The binder covers a helical patch on its target, an ArsC family protein. The patch is rich in alanine, whose side chain is only a methyl group, with leucines and a few charged residues among and around the alanines.

Target sequence: MKLYGIPTCDSVRKARRILDQRGAHYQYIDLRQNPPDDALLRDWFARFGSALVNKRSTTYREHKAAVLAAEAAGDDALIALLHKYPTLIKRPVISRDDDVWLGLNVPPLQSP

The binder is a nanobody, with this starting sequence: QVQLVESGGGLVQAGGSLRLSCAASGFTLPGRLVAWFRRAPGKEREFVAYINASDGKTEYTDSVKGRFTISRDHAKNTVSLQMNSLRPEDTAVYYCAKLDYAPRDFDLYWGQGTRVTVSA

A model of the two together, with the target as the first chain:
Amino acid sequence: MKLYGIPTCDSVRKARRILDQRGAHYQYIDLRQNPPDDALLRDWFARFGSALVNKRSTTYREHKAAVLAAEAAGDDALIALLHKYPTLIKRPVISRDDDVWLGLNVPPLQSP
Amino acid sequence: QVQLVESGGGLVQAGGSLRLSCAASGFTLPGRLVAWFRRAPGKEREFVAYINASDGKTEYTDSVKGRFTISRDHAKNTVSLQMNSLRPEDTAVYYCAKLDYAPRDFDLYWGQGTRVTVSA
Repeated sequence: MKLYGIPTCDSVRKARRILDQRGAHYQYIDLRQNPPDDALLRDWFARFGSALVNKRSTTYREHKAAVLAAEAAGDDALIALLHKYPTLIKRPVISRDDDVWLGLNVPPLQSP
Repeated sequence: QVQLVESGGGLVQAGGSLRLSCAASGFTLPGRLVAWFRRAPGKEREFVAYINASDGKTEYTDSVKGRFTISRDHAKNTVSLQMNSLRPEDTAVYYCAKLDYAPRDFDLYWGQGTRVTVSA
């Protein structure tokens, strides 16, 4: 199981506490230091579309015009923007086998 | 040096028309993505219109649809914004911007802006 995020993000800290308290085995991946490659990011975008963009981040406030322009220009422009500024990616992203989840209200973080 | 220079702003009465022009220097517009943004006093910049200079696809913010038309002129290396049926709420500084992206990079380059004032 992989958990992608930014270490200072409250939602990522909460997800890690839940998994750690359960003794779950997962690999933590920092989106700034180890951003997703193009194939992975395109897979996430195919699953979530524009929901992948975090519009509540400081990065969004700093680059709102670029996000608006990229959304107007289409998927390739928006994917390129997410590659440039990985902190625009909504987090956490959790993957296990072929499953991928976005956010905190997701099966891997809920009680069985 | 990449530069964008807007022109055609001014004072116009409500219901009137203006045509803004964005002239590029240091690059050619074919294969480029160009957008118009505007900033009203005390507000953030907002998206107005976009044109893909290679295939001619356009998008507009809802408040200007049917009133504004973005177009390009290869021979003059310009992008224009025709603004019809102007309203006082269209009063703003209008900026053109060049969007450059590659698979892993995205840049937005701004002009200095041209002022549009629409009086009642």

Residues are numbered sequentially along each chain, not by an antibody scheme. Every structure and binding effect described here is computed rather than measured.

At the start, the binder's CDR3 loop supplies much of the interface. Its Phe106 lies against target Ala66, Ala70, Ala77 and Leu81, its Leu99, Tyr101 and Leu108 also cover alanines, and its Asp107 forms a salt bridge with target Lys84. Leu33 in CDR1, Tyr50 in CDR2 and several framework residues complete the binder's contact surface. Each mutant is made from the best design so far and compared with it.

## Position 52

Is arginine in place of the binder's Asn52 tolerated without loss of affinity?

Prediction: Yes, and affinity even improves. Asn52, in CDR2, has no steady contact with the target, whereas arginine forms a hydrogen bond to the backbone of target Ala72. Alanine side chains cannot make hydrogen bonds, so a donor long enough to reach the backbone plausibly suits this surface. Arg52 is carried forward.

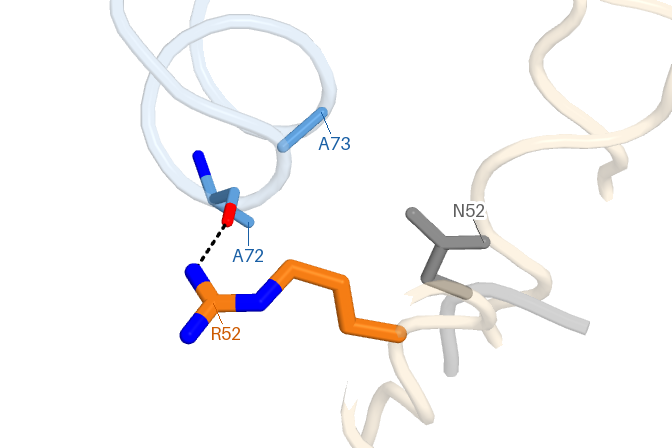
Arginine (orange) in place of Asn52 (gray), with target Ala72 and Ala73 in blue. These views use one predicted model apiece and draw its polar contacts as dashes; the text goes by what most predictions agree on, which may be fewer bonds.

## Position 101

What is the verdict on tryptophan in place of Tyr101: tighter, looser or the same binding?

Prediction: Looser. This CDR3 tyrosine rests against target Asp76 and Ala77. Tryptophan keeps Ala77 and trades Asp76 for Ala73 and Ala80, while binder Asp105 gains a salt bridge with target Lys84. These contacts do not explain the decline. Tyr101 stays.

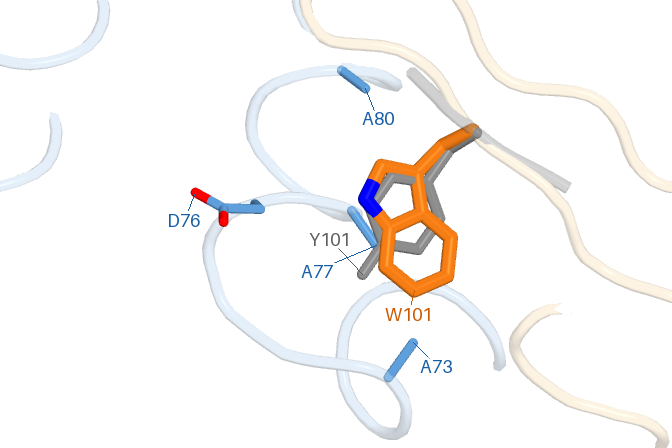
Tryptophan in place of Tyr101, with target Ala73, Asp76, Ala77 and Ala80.

## Positions 52 and 101

So if we put valine in place of Arg52 and isoleucine in place of Tyr101, does binding go down?

Prediction: No, it holds about steady. Valine loses the hydrogen bond and only grazes target Ala72, while isoleucine meets target Ala77 and Ala80 instead of Asp76 and Ala77. Binder Phe106 leaves target Ala77, but binder Arg32 gains a contact with target Ala73 and a salt bridge with Asp76. The gains may offset the losses. Neither mutation is kept.

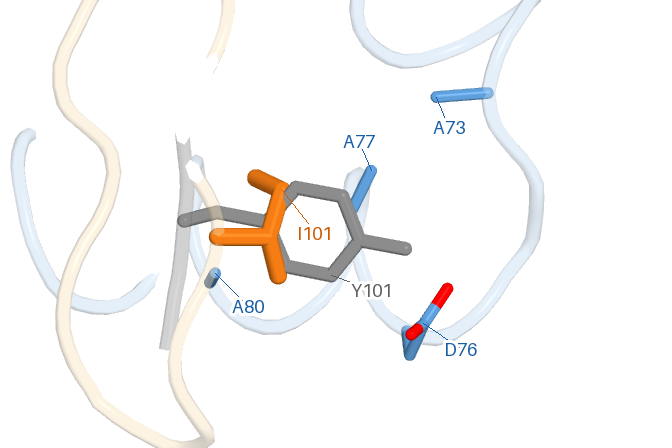
Isoleucine in place of Tyr101, with target Ala73, Asp76, Ala77 and Ala80.

## Positions 99 and 102

What do tryptophan in place of Leu99 and methionine in place of Ala102 mean for target engagement?

Prediction: Probably much weaker engagement. Beforehand, Leu99 sits against target Ala69 and Ala102 just brushes target Ala80. With both CDR3 side chains enlarged, the binder cannot be placed reliably on the target. Crowding is a reasonable guess, though neither mutation is tested alone. Both are dropped.

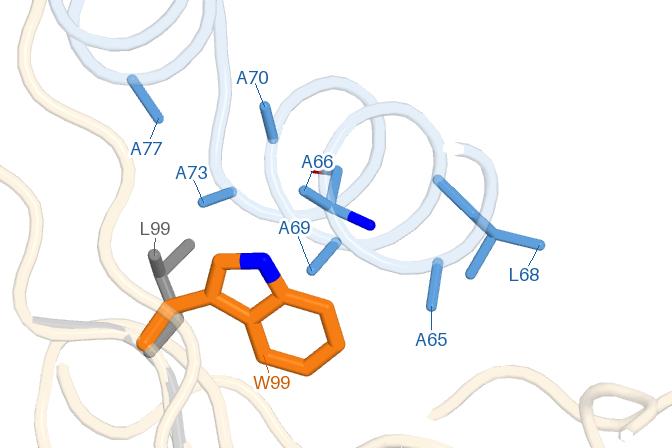
Tryptophan in place of Leu99, laid onto the earlier design's pose, with target residues including Ala69, Ala70 and Ala73.

## Positions 34 and 100

Could you tell how binding shifts, if at all, with serine in place of Val34 and threonine in place of Asp100?

Prediction: It shifts upward. Neither position 34 in CDR1 nor position 100 in CDR3 steadily touches the target, before or after, so contacts do not explain the gain. An indirect effect on loop shape or charge is possible. Ser34 and Thr100 are carried forward together.

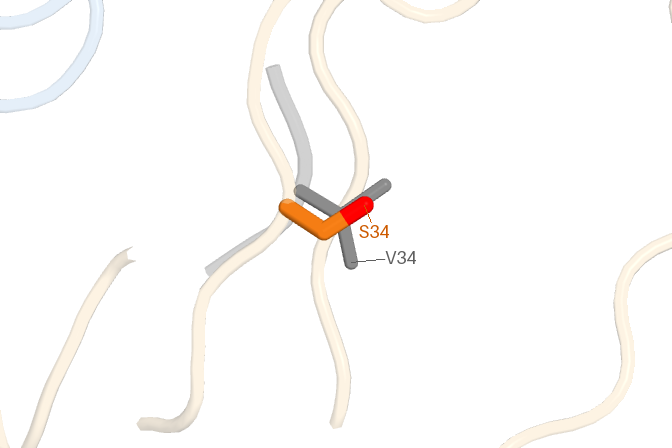
Serine in place of Val34, with no target residue close enough to be drawn.

## Position 99

Is phenylalanine in place of Leu99 tolerated without loss of affinity?

Prediction: No, much affinity is lost. Phenylalanine meets target Ala69 as leucine does, but its CDR3 neighbours change their contacts. Binder Tyr101 gains target Ala80, and binder Asp105 forms a salt bridge with target Lys84, while binder Phe106 loses target Ala77 and Ala80. The larger, rigid ring may disturb how the loop settles on the helices. Leu99 stays.

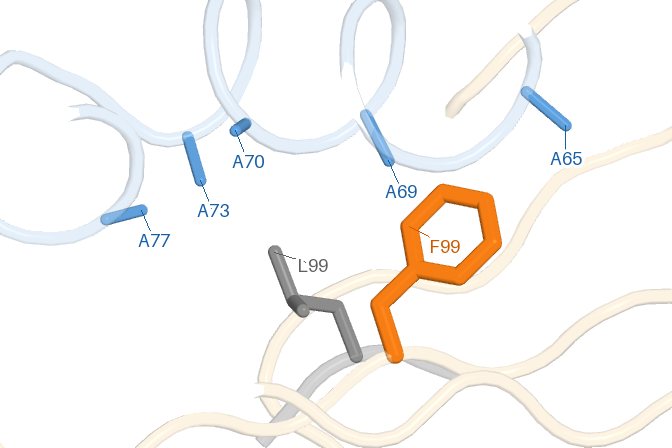
Phenylalanine in place of Leu99, with target Ala65, Ala69, Ala70, Ala73 and Ala77.

## Position 50

Does valine in place of Tyr50 give tighter, looser or the same binding?

Prediction: Much looser. Valine at this CDR2 position still touches target Ala72, but the binder's framework residue Phe47 loses target Leu68. Valine is short and branches right beside the backbone, so it may fill too little of the space to support this part of the interface. Tyr50 stays.

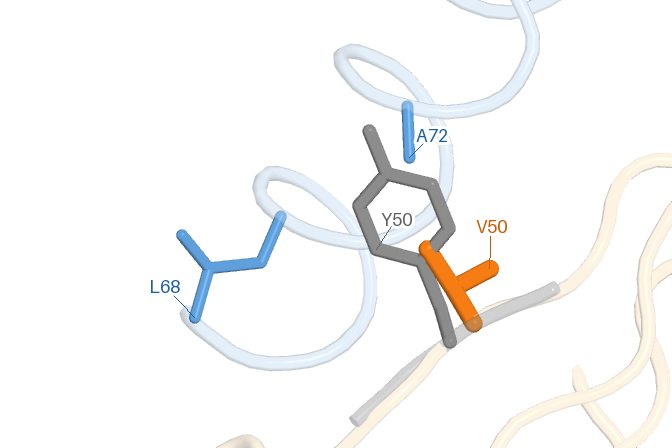
Valine in place of Tyr50, with target Leu68 and Ala72.

## Positions 99 and 101

If we introduce tyrosine in place of Leu99 and valine in place of Tyr101, does binding go down?

Prediction: Yes, it drops sharply. The original CDR3 pair covers target Ala69, Asp76 and Ala77, and the mutant has no dependable bound arrangement to compare. Its mutations cannot be separated, but the result fits the idea that aromatic rings are too bulky at position 99. Neither is kept.

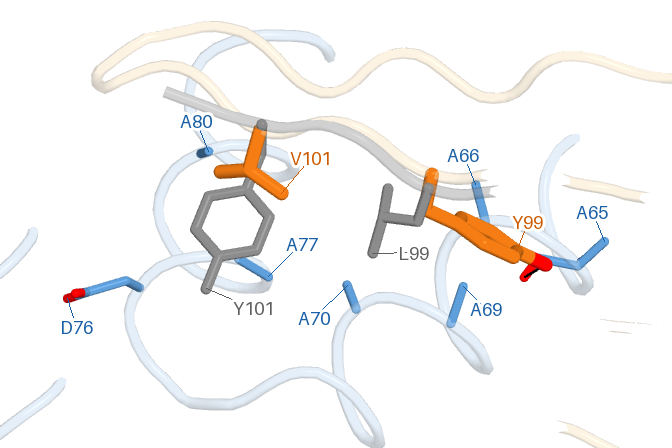
Tyrosine in place of Leu99 and valine in place of Tyr101, with target residues including Ala69, Asp76 and Ala77.

## Positions 99 and 108

How does binding shift, if at all, with aspartate in place of both Leu99 and Leu108?

Prediction: It shifts far downward. In CDR3, Leu99 covers target Ala69, and Leu108 covers target Ala65, Ala66 and Ala69. With the aspartates, no trustworthy complex emerges. Burying a charge is costly, and methyl groups cannot replace the water it sheds, which probably explains the loss. Both leucines stay.

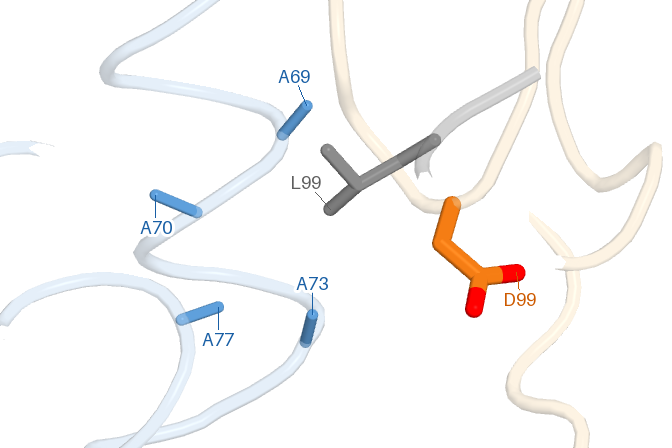
Aspartate in place of Leu99, laid onto the earlier design's pose, with target Ala69, Ala70, Ala73 and Ala77.

## Position 107

What is the consequence of arginine in place of Asp107 for target engagement?

Prediction: Probably little or no change. Asp107, in CDR3, forms a salt bridge with target Lys84, which arginine hardly reaches. Reversing the charge might seem damaging, but salt bridges open to water often contribute little, and that may apply here. Asp107 stays.

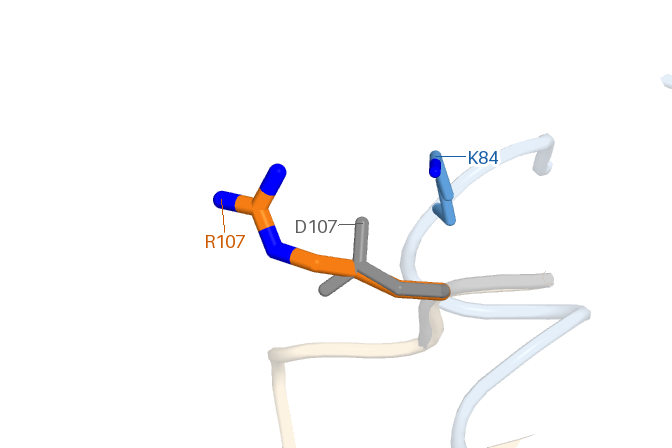
Arginine in place of Asp107, with target Lys84.

## Positions 50 and 106

Are leucine in place of Tyr50 and tryptophan in place of Phe106 tolerated without loss of affinity?

Prediction: No, the loss is large. Leucine keeps tyrosine's contact with target Ala72. Phe106 nestles among target Ala66, Ala70, Ala77, Ala80, Leu81 and Lys84, with a hydrogen bond from its backbone to Lys84. Tryptophan preserves most of this but exchanges the packing against Ala77 for a hydrogen bond to that residue's backbone. Binder Arg104 also loses target His83. The bigger ring may fit poorly, though this mutant alone cannot assign the blame. Neither mutation is kept.

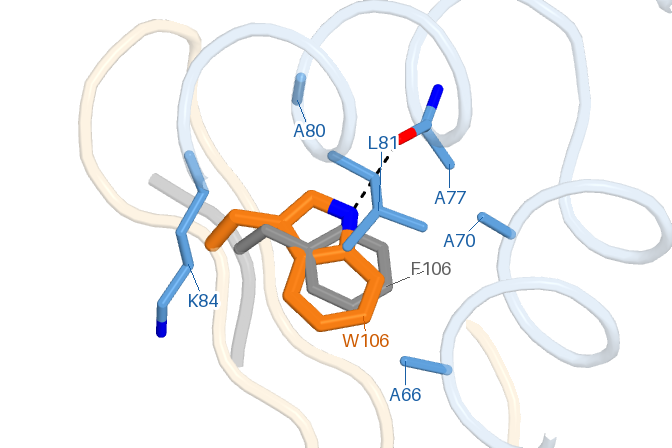
Tryptophan in place of Phe106, with target Ala66, Ala70, Ala77, Ala80, Leu81 and Lys84.

## Positions 33 and 50

What is the verdict on isoleucine in place of Leu33 with phenylalanine in place of Tyr50: tighter, looser or the same?

Prediction: Looser. Leu33, in CDR1, spans target Ala69, Ala72 and Ala73, and isoleucine no longer reaches Ala69. Phenylalanine lacks tyrosine's hydroxyl but still meets target Ala72. The altered branching at position 33 may matter, although neither mutation is isolated. Both are dropped.

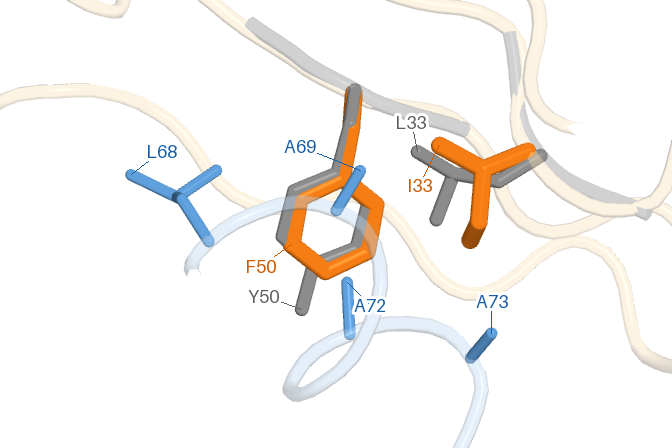
Isoleucine in place of Leu33 and phenylalanine in place of Tyr50, with target Leu68, Ala69, Ala72 and Ala73.

## Positions 31 and 105

So if we put isoleucine in place of both Gly31 and Asp105, does binding go down?

Prediction: No, it goes up. The contacts give no reason: before and after, position 31 in CDR1 has no steady target partner and position 105 in CDR3 only skims target Ala80. Replacing a flexible glycine or removing a charge might help the loops settle. Ile31 and Ile105 are carried forward together.

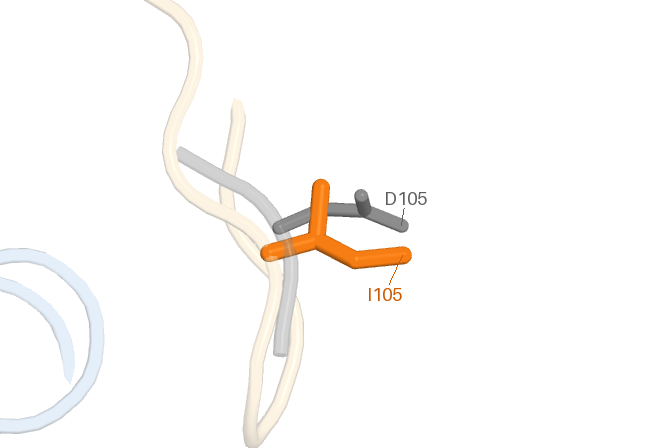
Isoleucine in place of Asp105, with no target residue close enough to be drawn.

## Positions 103 and 108

Can you tell how binding shifts, if at all, with tyrosine in place of Pro103 and glutamate in place of Leu108?

Prediction: It shifts steeply downward. In CDR3, tyrosine reaches target Asp38 where proline has no steady contact, and elsewhere binder Arg52 gains target Ala73. However, Leu108 lies against target Ala65 and Ala66, whereas glutamate merely grazes Ala66. Charge at position 108 is the likelier cause, in line with the aspartate mutant, though losing proline could also reshape the loop. Neither mutation is kept.

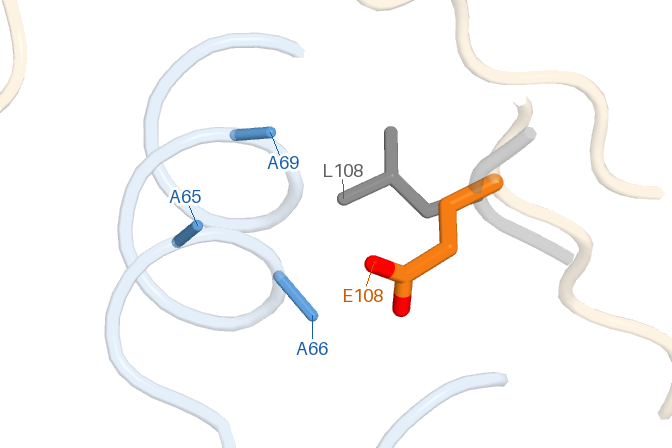
Glutamate in place of Leu108, with target Ala65, Ala66 and Ala69.

## Position 50 revisited

What does leucine in place of Tyr50, on its own, mean for target engagement?

Prediction: Probably about the same engagement. Both side chains rest on target Ala72. A ring therefore seems unnecessary here, and leucine may provide reach that valine lacks. This also points to Trp106 as the main problem in the earlier pairing with Leu50, although the binder has since changed at positions 31 and 105. Tyr50 stays.

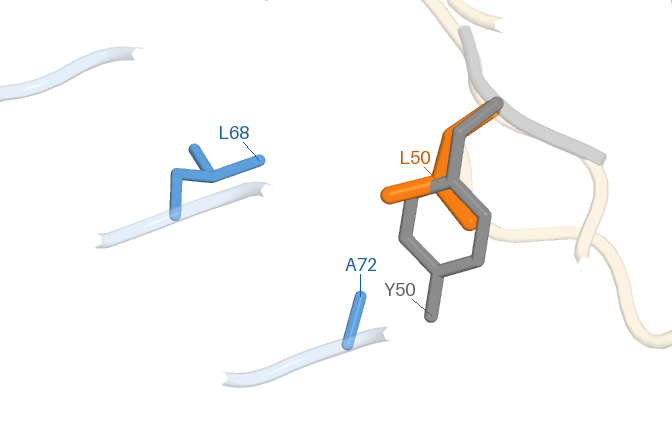
Leucine in place of Tyr50, with target Leu68 and Ala72.

## Positions 101 and 103

Is methionine in place of both Tyr101 and Pro103 tolerated without loss of affinity?

Prediction: No, affinity is lost. In CDR3, Met101 keeps tyrosine's contacts with target Asp76 and Ala77 and adds Ala80, while position 103 still has no steady partner. Binder Arg32 gains a hydrogen bond to the backbone of target Ala73 and a salt bridge with Asp76. Binder Arg104 moves from target His83 to Asp38, and binder Phe106 loses target Ala77. The rearrangement may cost more than the new contacts return. Both mutations are dropped.

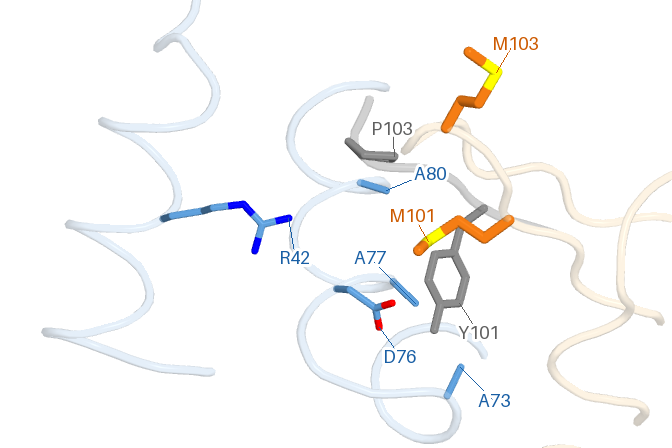
Methionine in place of Tyr101 and Pro103, with target Arg42, Ala73, Asp76, Ala77 and Ala80.

## What the predictions favor

The best design of the series has this sequence: QVQLVESGGGLVQAGGSLRLSCAASGFTLPIRLSAWFRRAPGKEREFVAYIRASDGKTEYTDSVKGRFTISRDHAKNTVSLQMNSLRPEDTAVYYCAKLTYAPRIFDLYWGQGTRVTVSA

It carries Ile31, Ser34, Arg52, Thr100 and Ile105. It is predicted to bind far better than the start, and its interface is modelled with confidence.

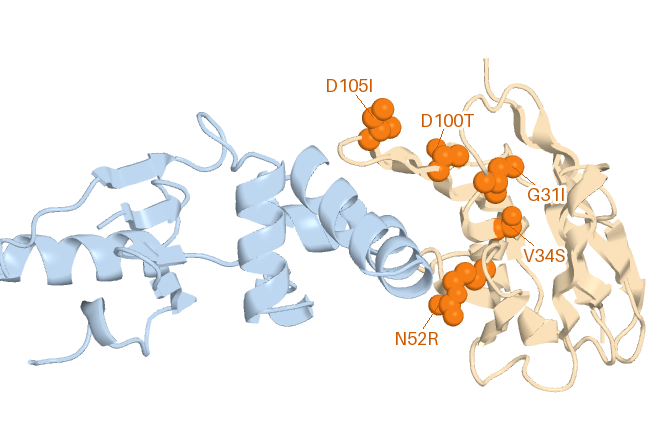
The whole final complex, with the target pale blue, the binder pale orange and the side chains that differ from the start as orange spheres.

The predictions favor covering this target's alanines with closely fitting hydrophobic side chains. In the binder's CDR3, that means leucine at 99 on target Ala69, leucine at 108 on Ala65 and Ala66, tyrosine at 101 on Asp76 and Ala77, and phenylalanine at 106 among the alanines near Leu81. Binder Leu33, Phe37, Phe47 and Trp110 extend the cover. At target Ala72, the predictions favor tyrosine or leucine at binder position 50, and arginine at 52 to reach the backbone. The salt bridge from binder Asp107 appears dispensable, while Ser34 with Thr100 and Ile31 with Ile105 are favored as pairs despite little direct contact.

The changes to avoid are aromatic rings at 99 and valine at 50 and, judging from paired mutations, negative charge at 99 or 108 and tryptophan at 106. Tryptophan at 101 is also disfavored: on this surface, a larger side chain or an added contact is no guarantee of tighter predicted binding.